Reading a minibinder interface on DNA polymerase III subunit chi

Target, DNA polymerase III subunit chi from a Gammaproteobacteria bacterium: MAVNNEKTKVDFYILSGGDESGYMRYTCRLTEKAYKLKHRIYIHVDNDVKAQQFDELLWTFSQGSFIPHERLNNGMPQSPVVIGYNDTAPEGYGLLINLSKVIPDFYDKFARVAEVVADEDTLRQTSREHFRFYREQGLTPNIHQISL

Starting binder, a minibinder of 93 residues: MSIEEALREVVEYIKERGPKDYEALVELIKAYAEFMASRGVNLSIAAAALLEEAKRRGVKDVAKVLSAVFEVKRRGLSSSGTEERLRELLRRR

Predicted complex (target, then binder):
């Protein structure tokens, strides 16, 4: 009997030279690229305030394109891009983009995880903790250094 | 009226006649969005469909359509979207 141990692929996007709004705008561009590649994307953020901020930014960040998206609620989502902060994830989504300080317990239900992290003194500890966590799960994250 | 028919009719109206001013455009798009919501299609999906069809059909000022979509989002939708309201606006010739 063969056991298929397919594991989640993890990418780290380490951002330098910006502020929180710059990090969110970069994440919008990453979301746009993935959407155009036909991915269904769940964006995980810290709380309701951050979810609202990101939702509004996705409406306005690009003058040349529009990404169908919605915030996760009690119903089944319709959009290819969904934003939430809950303990559960919608079914049928293959890419998790994590903007939260916490790695959600459901991360391994996704084929791919993108960690978007700032390269700043105050946030480097969180980034290191996330990277160590994935390594402890037997995963080998790919690192992308991004200058804003 | 089907979802597809509503989309086609609204884009054709914008392309061929055009609403008389910006407020009329916002009113038309709001009625379209409310109709779509009544059929279970959220604003984001309805807006994406509208903008894509406007581009495909050669609407000259898609940026103005996008601006009107943002204004509809800002104002919010009422729970009273009806096919009758949308048909009324489309009949203005």
């Amino acid at each position: 009997m063969a056991v298929n141990n397919e594991k989640t692929k993890v990418d780290f996007y380490i951002l330098s030279g910006g502020d929180e709004s710059g990090y969110m705008r970069y994440t919008c561009r990453l979301t746009e690229k993935a959407y155009k590649l036909k991915h269904r994307i769940y964006i995980h953020v810290d709380n309701d305030v951050k979810a609202q901020q990101f939702d509004e930014l996705l409406w306005t960040f690009s003058q040349g394109s529009f990404i169908p998206h919605e915030r996760l609620n009690n119903g089944m989502p319709q959009s290819p891009v969904v934003i939430g902060y809950n303990d559960t994830a919608p079914e049928g989504y293959g890419l998790l983009i994590n903007l939260s300080k916490v790695i959600p317990d459901f991360y391994d239900k996704f084929a791919r995880v993108a960690e978007v992290v700032a390269d700043e003194d105050t946030l480097r500890q969180t980034s290191r903790e996330h990277f160590r966590f994935y390594r402890e799960q037997g995963l080998t994250p790919n690192i992308h250094q991004i200058s804003l | 009226m089907s979802i597809e028919e509503a989309l086609r009719e609204v884009v054709e109206y914008i392309k061929e006649r055009g609403p008389k001013d910006y407020e009329a455009l916002v009113e038309l798009i709001k009625a379209y969005a409310e109709f779509m919501a009544s059929r279970g299609v959220n604003l984001s999906i309805a807006a994406a469909a509208l903008l894509e069809e406007a581009k495909r059909r050669g609407v000259k000022d898609v940026a103005k359509v996008l601006s009107a979509v943002f204004e509809v989002k800002r104002r919010g939708l009422s729970s009273s979207g009806t096919e009758e309201r949308l048909r009324e606006l489309l009949r203005r010739r």

The site on the target includes a helix carrying Trp59 and Thr60, the loop from Ser62 to Pro68, a strand with His69 and Glu70, and a second loop from Gln78 to Pro80. The binder faces it with its third and fourth helices and the loop leading into the third. All structures and outcomes here are computed, with effects judged at the modelled interface, and none is measured. Each design makes one replacement in the current lead, which at first is the starting binder.

1. Tighter or looser binding after p.Leu43Gly? Prediction: much looser. Binder Leu43, in the third helix, rests against target Trp59. With glycine there, the model cannot place the binder reliably. Glycine offers no side chain to cover the indole ring and also tends to destabilise helices, so either effect could be responsible. The starting binder remains the current lead.

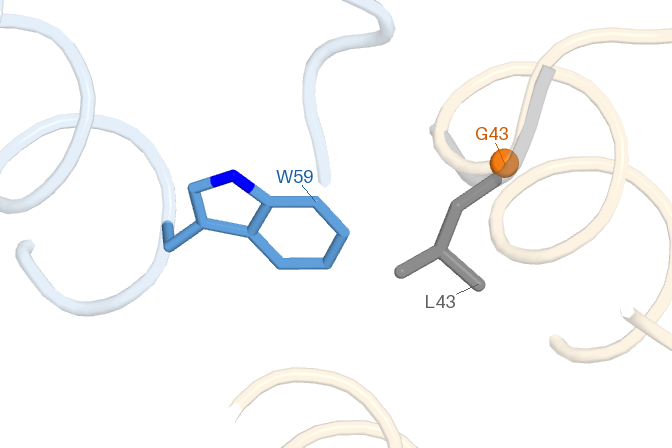
The p.Leu43Gly variant laid onto the earlier pose beside target Trp59, with the old side chain in gray, the new residue in orange and the target in blue. Dashes in these pictures mark polar contacts in a single prediction; the text follows the consensus of the predictions, so the two can differ.

2. Could you help me understand the effect of p.Ile45Gly on how well the binder recognises the target? Prediction: recognition suffers badly. Binder Ile45, also in the third helix, packs against target Gln78 and Ser79. The glycine design has no dependable bound arrangement. Although those target residues are polar, the binder seems to need some hydrocarbon bulk against their loop. The current lead stands.

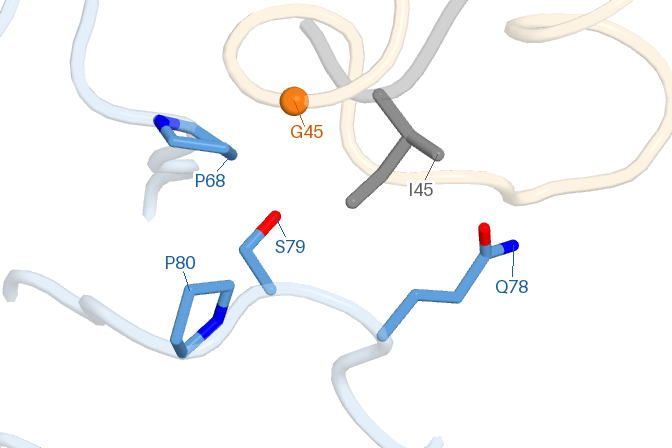
The p.Ile45Gly variant laid onto the earlier pose, with target Pro68, Gln78, Ser79 and Pro80.

3. Would ordering p.Ser44Phe give me a better binder than I have now? Prediction: no, a far worse binder. Binder Ser44, in the third helix, touches target Trp59 and hydrogen-bonds to the backbone of target His69. Phenylalanine leaves the binding geometry uncertain. Its ring cannot replace the serine hydroxyl and is probably too large for a spot so near the target's main chain. The replacement is dropped.

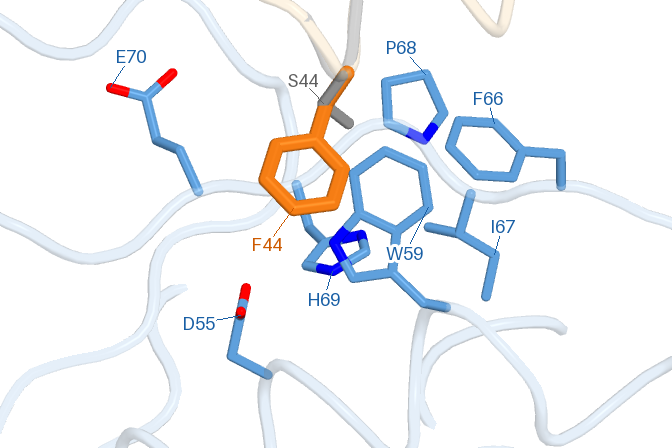
The p.Ser44Phe variant laid onto the earlier pose, with target residues including Trp59, Phe66 and His69.

4. Is the p.Ile45Phe variant predicted to bind the target more strongly? Prediction: no, it appears to bind far more weakly. The packing of binder Ile45 on target Gln78 and Ser79 gives way to a complex that cannot be modelled with confidence. Phenylalanine is hydrophobic too, so the likely difficulty is the size and shape of its rigid ring. The current lead keeps isoleucine.

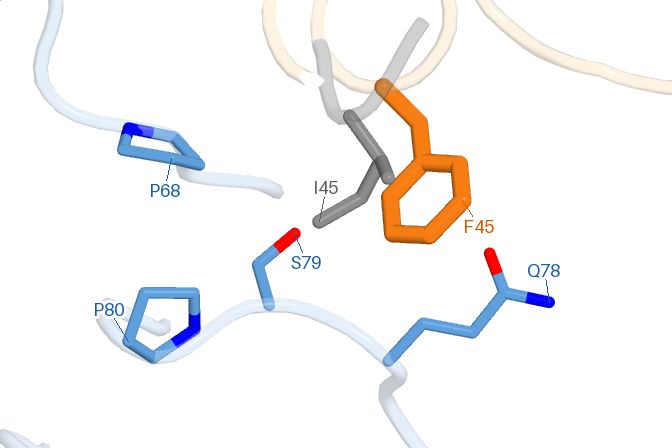
Close-up of p.Ile45Phe with target Pro68, Gln78, Ser79 and Pro80.

5. Tighter or looser binding after p.Val41Leu? Prediction: neither, really. Binder Val41 lies in the loop before the third helix and only grazes target Gln78. Leucine does the same. An extra carbon at this fringe of the interface apparently finds nothing more to cover, and the current lead is unchanged.

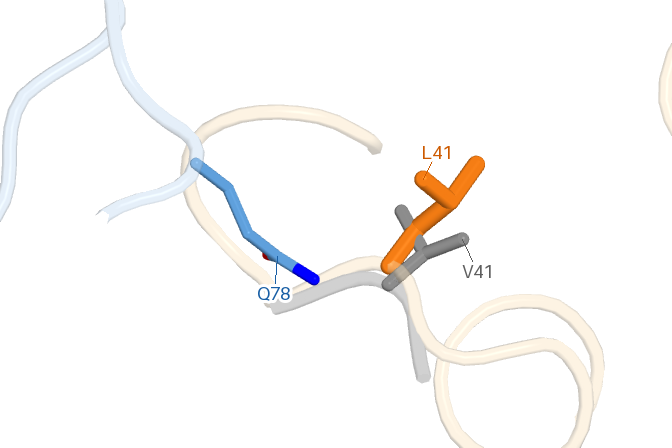
Close-up of p.Val41Leu with target Gln78.

6. How does p.Ile45Ser affect the binder's recognition of the target? Prediction: recognition suffers. Binder Ile45 lies against target Gln78 and Ser79, whereas the serine design finds no clear docking position. A hydroxyl might look suited to polar neighbours, but it seems a poor substitute for the surface that isoleucine fills. The setback is plain, though smaller than with glycine or phenylalanine, and the current lead stays.

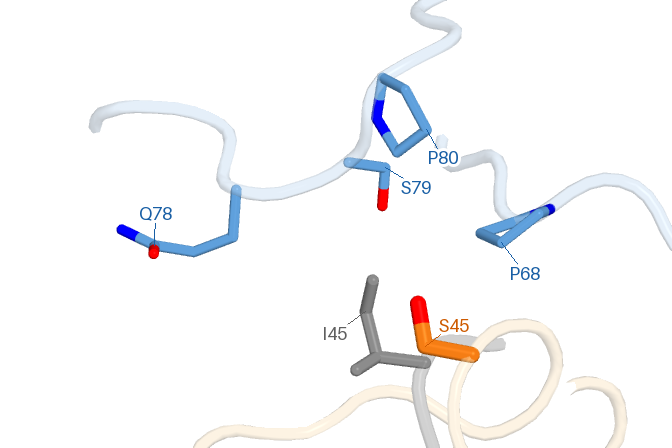
Close-up of p.Ile45Ser with target Pro68, Gln78, Ser79 and Pro80.

7. Would ordering p.Ser44Gln give me a better binder than I have now? Prediction: no, a much worse one. Glutamine could in principle form a hydrogen bond like that from binder Ser44 to the backbone of target His69, yet no trustworthy complex emerges. Its amide sits much farther out than the serine hydroxyl, which suggests that polarity is of little use here without a short reach. Serine is retained.

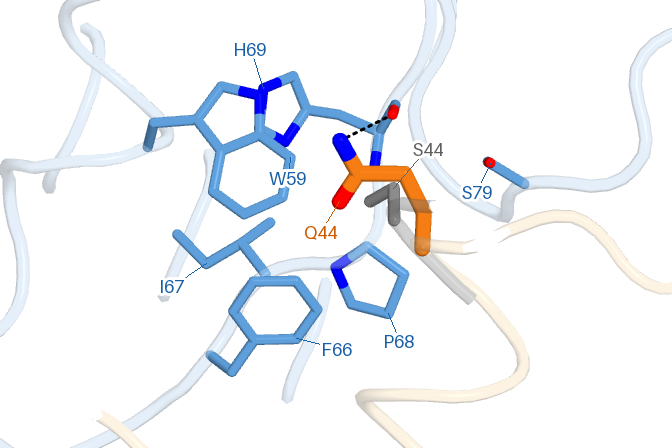
Close-up of p.Ser44Gln with target residues including Trp59, Pro68 and His69.

8. Is the p.Ser44Leu variant predicted to bind more strongly? Prediction: no, it appears to bind far more weakly. Leucine might be expected to suit target Trp59, which binder Ser44 touches, but it has no group to bond with the backbone of target His69. The binder's placement again becomes unreliable. Aromatic, polar and aliphatic replacements faring alike points to crowding as a shared cause. The current lead holds.

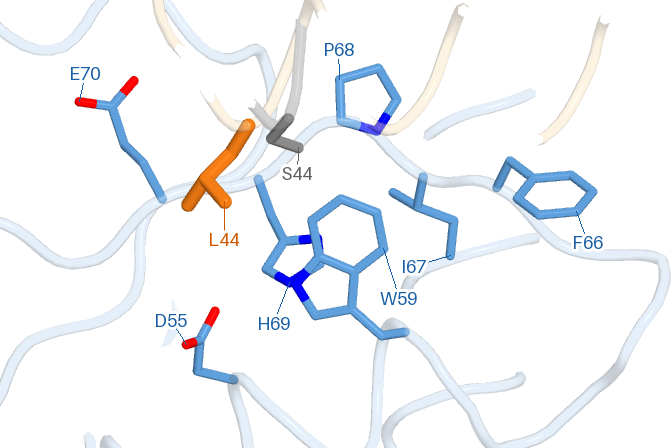
Close-up of p.Ser44Leu with target residues including Trp59, Phe66 and His69.

9. Tighter or looser binding after p.Phe70Tyr? Prediction: tighter. Binder Phe70, in the fourth helix, packs against target Trp59 and Thr60. Tyrosine keeps that packing and adds a hydrogen bond to target Glu56. Elsewhere, binder Val69 now meets target Trp59, and binder Asn42 packs against target Gln78. The gain plausibly comes from giving the carboxylate a donor while preserving the aromatic ring. This design becomes the current lead.

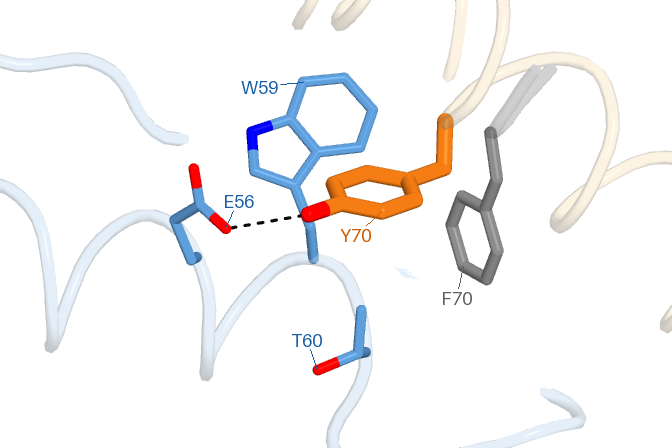
Close-up of p.Phe70Tyr with target Glu56, Trp59 and Thr60.

10. What does p.Lys73His do to the binder's recognition of the target? Prediction: recognition improves. In the current lead, binder Lys73 of the fourth helix forms a salt bridge with target Asp55 and leans on target Trp59. Histidine gives up the salt bridge, hydrogen-bonds to target Glu56 and still packs on the tryptophan. A compact ring may serve both neighbours better than a flexible lysine, whose charge pairing can be worth little if exposed to water. This design takes over as the current lead, carrying Tyr70 with it.

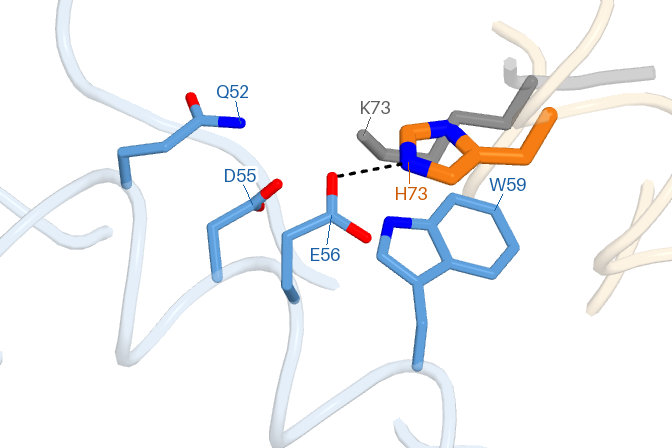
Close-up of p.Lys73His with target Gln52, Asp55, Glu56 and Trp59.

11. Would ordering p.Ala47Ile give me a better binder than I have now? Prediction: no, a far worse binder. Binder Ala47, in the third helix, packs on target Phe66, and so does isoleucine. However, binder Leu66 loses contact with target Gln63 and Phe66, and binder Lys55 loses its hydrogen bond to the backbone of target Gly64. The branched side chain probably props the two surfaces apart. Alanine stays.

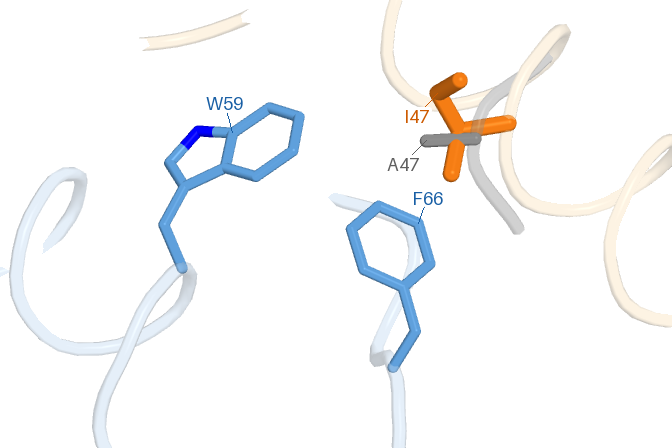
Close-up of p.Ala47Ile with target Trp59 and Phe66.

12. Is the p.Ser44Tyr variant predicted to bind more strongly? Prediction: no, it appears to bind far more weakly. Binder Ser44 still hydrogen-bonds to the backbone of target His69 in the current lead, while the tyrosine design yields no convincing bound structure. Tyrosine has a hydroxyl as well, but at the far end of a ring that presumably has no room. The replacement is set aside.

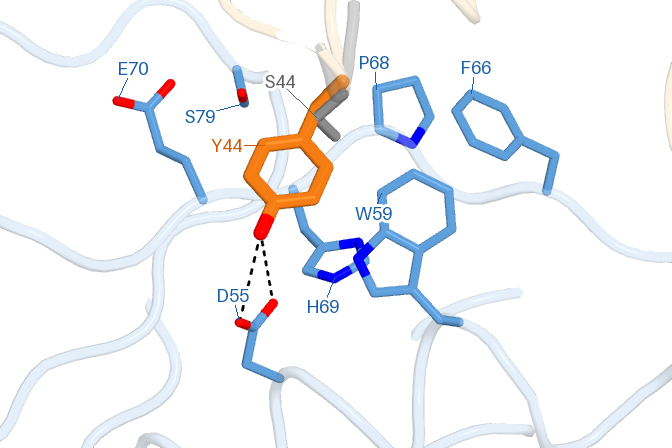
Close-up of p.Ser44Tyr with target residues including Trp59, His69 and Glu70.

13. Tighter or looser binding after p.Lys55Ser? Prediction: neither, really. Binder Lys55, in the third helix, reaches the backbone of target Gly64 with a hydrogen bond. The shorter serine makes no lasting contact with the target. That bond therefore seems to contribute little, perhaps because water can readily take its place. The current lead keeps lysine.

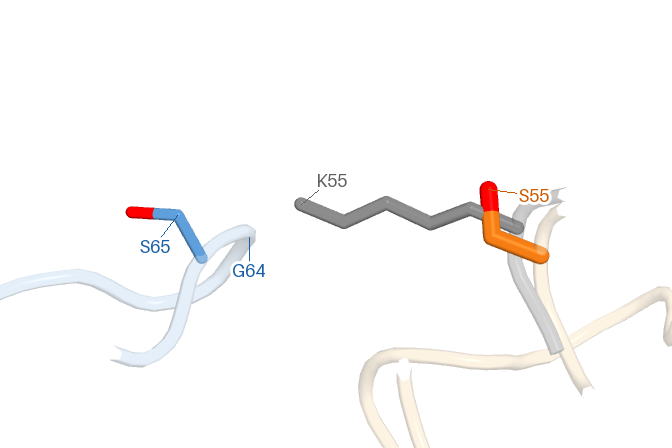
Close-up of p.Lys55Ser with target Gly64 and Ser65.

14. Could you help me understand the effect of p.Leu51Phe on recognition of the target? Prediction: recognition improves. Binder Leu51, in the third helix, touches only target Phe66, whereas phenylalanine spreads across target Gly64, Ser65 and Phe66. A flat ring is well suited to lying along a loop where glycine leaves the backbone accessible. Binder Lys55 loses its bond to target Gly64, but the preceding design suggests this is a small price. This design becomes the current lead, keeping Tyr70 and His73.

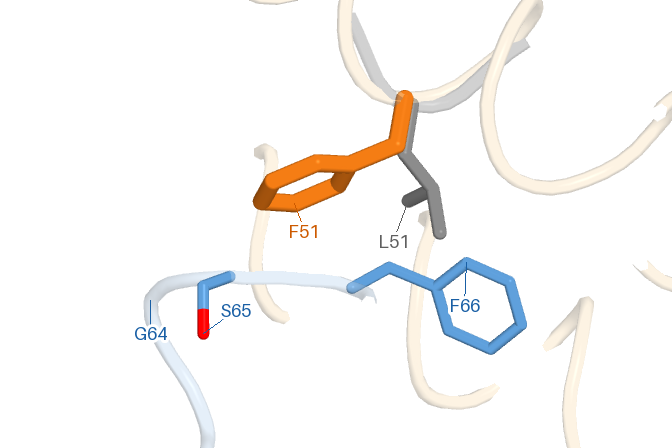
Close-up of p.Leu51Phe with target Gly64, Ser65 and Phe66.

15. Would ordering p.Ser44Arg give me a better binder than I have now? Prediction: no, a far worse binder. Like binder Ser44, arginine hydrogen-bonds to the backbone of target His69. It also bonds to that side chain, packs on target Trp59 and His69, and forms a salt bridge with target Asp55, while binder His73 gains a hydrogen bond to target Trp59. Yet binder Gly40 and Asn42 lose their hydrogen bonds to target Gln78 and Glu70 respectively, and binder Ile45 leaves target Ser79. Accommodating the long side chain seems to dislodge this end of the interface, outweighing the local gains. The current lead stands.

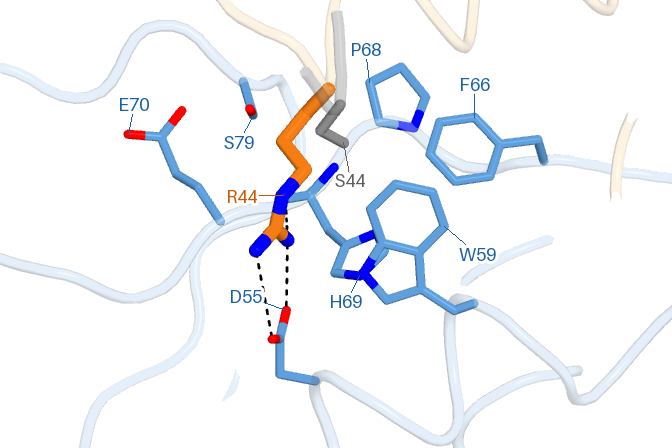
Close-up of p.Ser44Arg with target residues including Asp55, Trp59, His69 and Glu70.

16. Is the p.Ile45Leu variant predicted to bind more strongly? Prediction: no, it appears comparable. Binder Ile45 packs on target Gln78 and Ser79. Leucine shifts to target Pro68 and Gln78, and binder Asn42 gains a hydrogen bond to that glutamine. Set beside glycine, serine and phenylalanine, this suggests that a medium-sized aliphatic group matters more than its exact branching. The current lead keeps isoleucine.

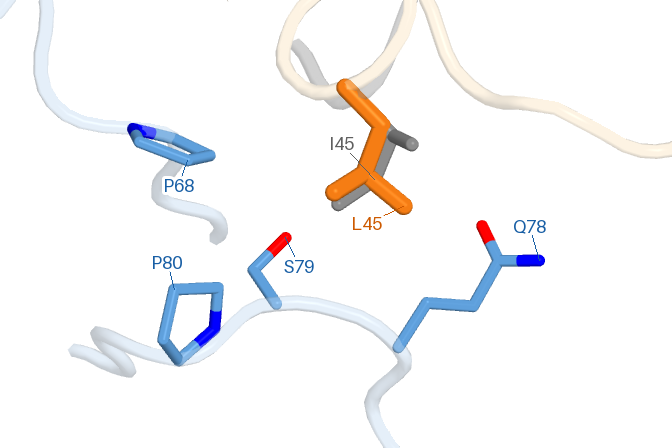
Close-up of p.Ile45Leu with target Pro68, Gln78, Ser79 and Pro80.

The best design overall is p.Leu51Phe+p.Phe70Tyr+p.Lys73His. It is predicted to bind far better than the starting binder, and its interface is modelled with confidence.

Final binder: MSIEEALREVVEYIKERGPKDYEALVELIKAYAEFMASRGVNLSIAAAALFEEAKRRGVKDVAKVLSAVYEVHRRGLSSSGTEERLRELLRRR

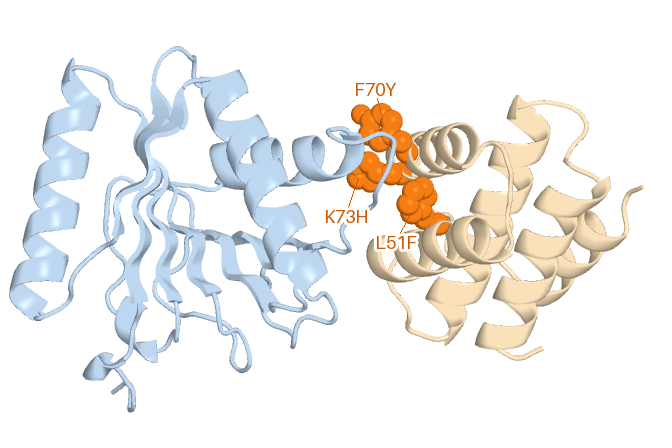
The whole final complex, with the target in pale blue, the binder in pale orange and the side chains changed by p.Leu51Phe+p.Phe70Tyr+p.Lys73His as orange spheres.

For this target, the predictions favor a binder that covers Trp59 and Phe66 while satisfying nearby polar groups. Around target Trp59, they favor keeping binder Leu43 and placing rings that can also hydrogen-bond to target Glu56, namely Tyr70 and His73. Along target Gly64 to Phe66, they favor a broad aromatic side chain at binder position 51 but a small alanine at 47. Binder position 44 does best as serine, bonded to the backbone of target His69, and position 45 as isoleucine or leucine against the target's Gln78 loop. Binder positions 41 and 55 tolerate the replacements tried without benefiting.

The predictions weigh against glycine at binder position 43, added bulk at 44 or 47, and either a tiny or an aromatic residue at 45. They also caution against gaining local contacts at the expense of neighbouring ones, such as the hydrogen bonds from binder Gly40 and Asn42 to target Gln78 and Glu70.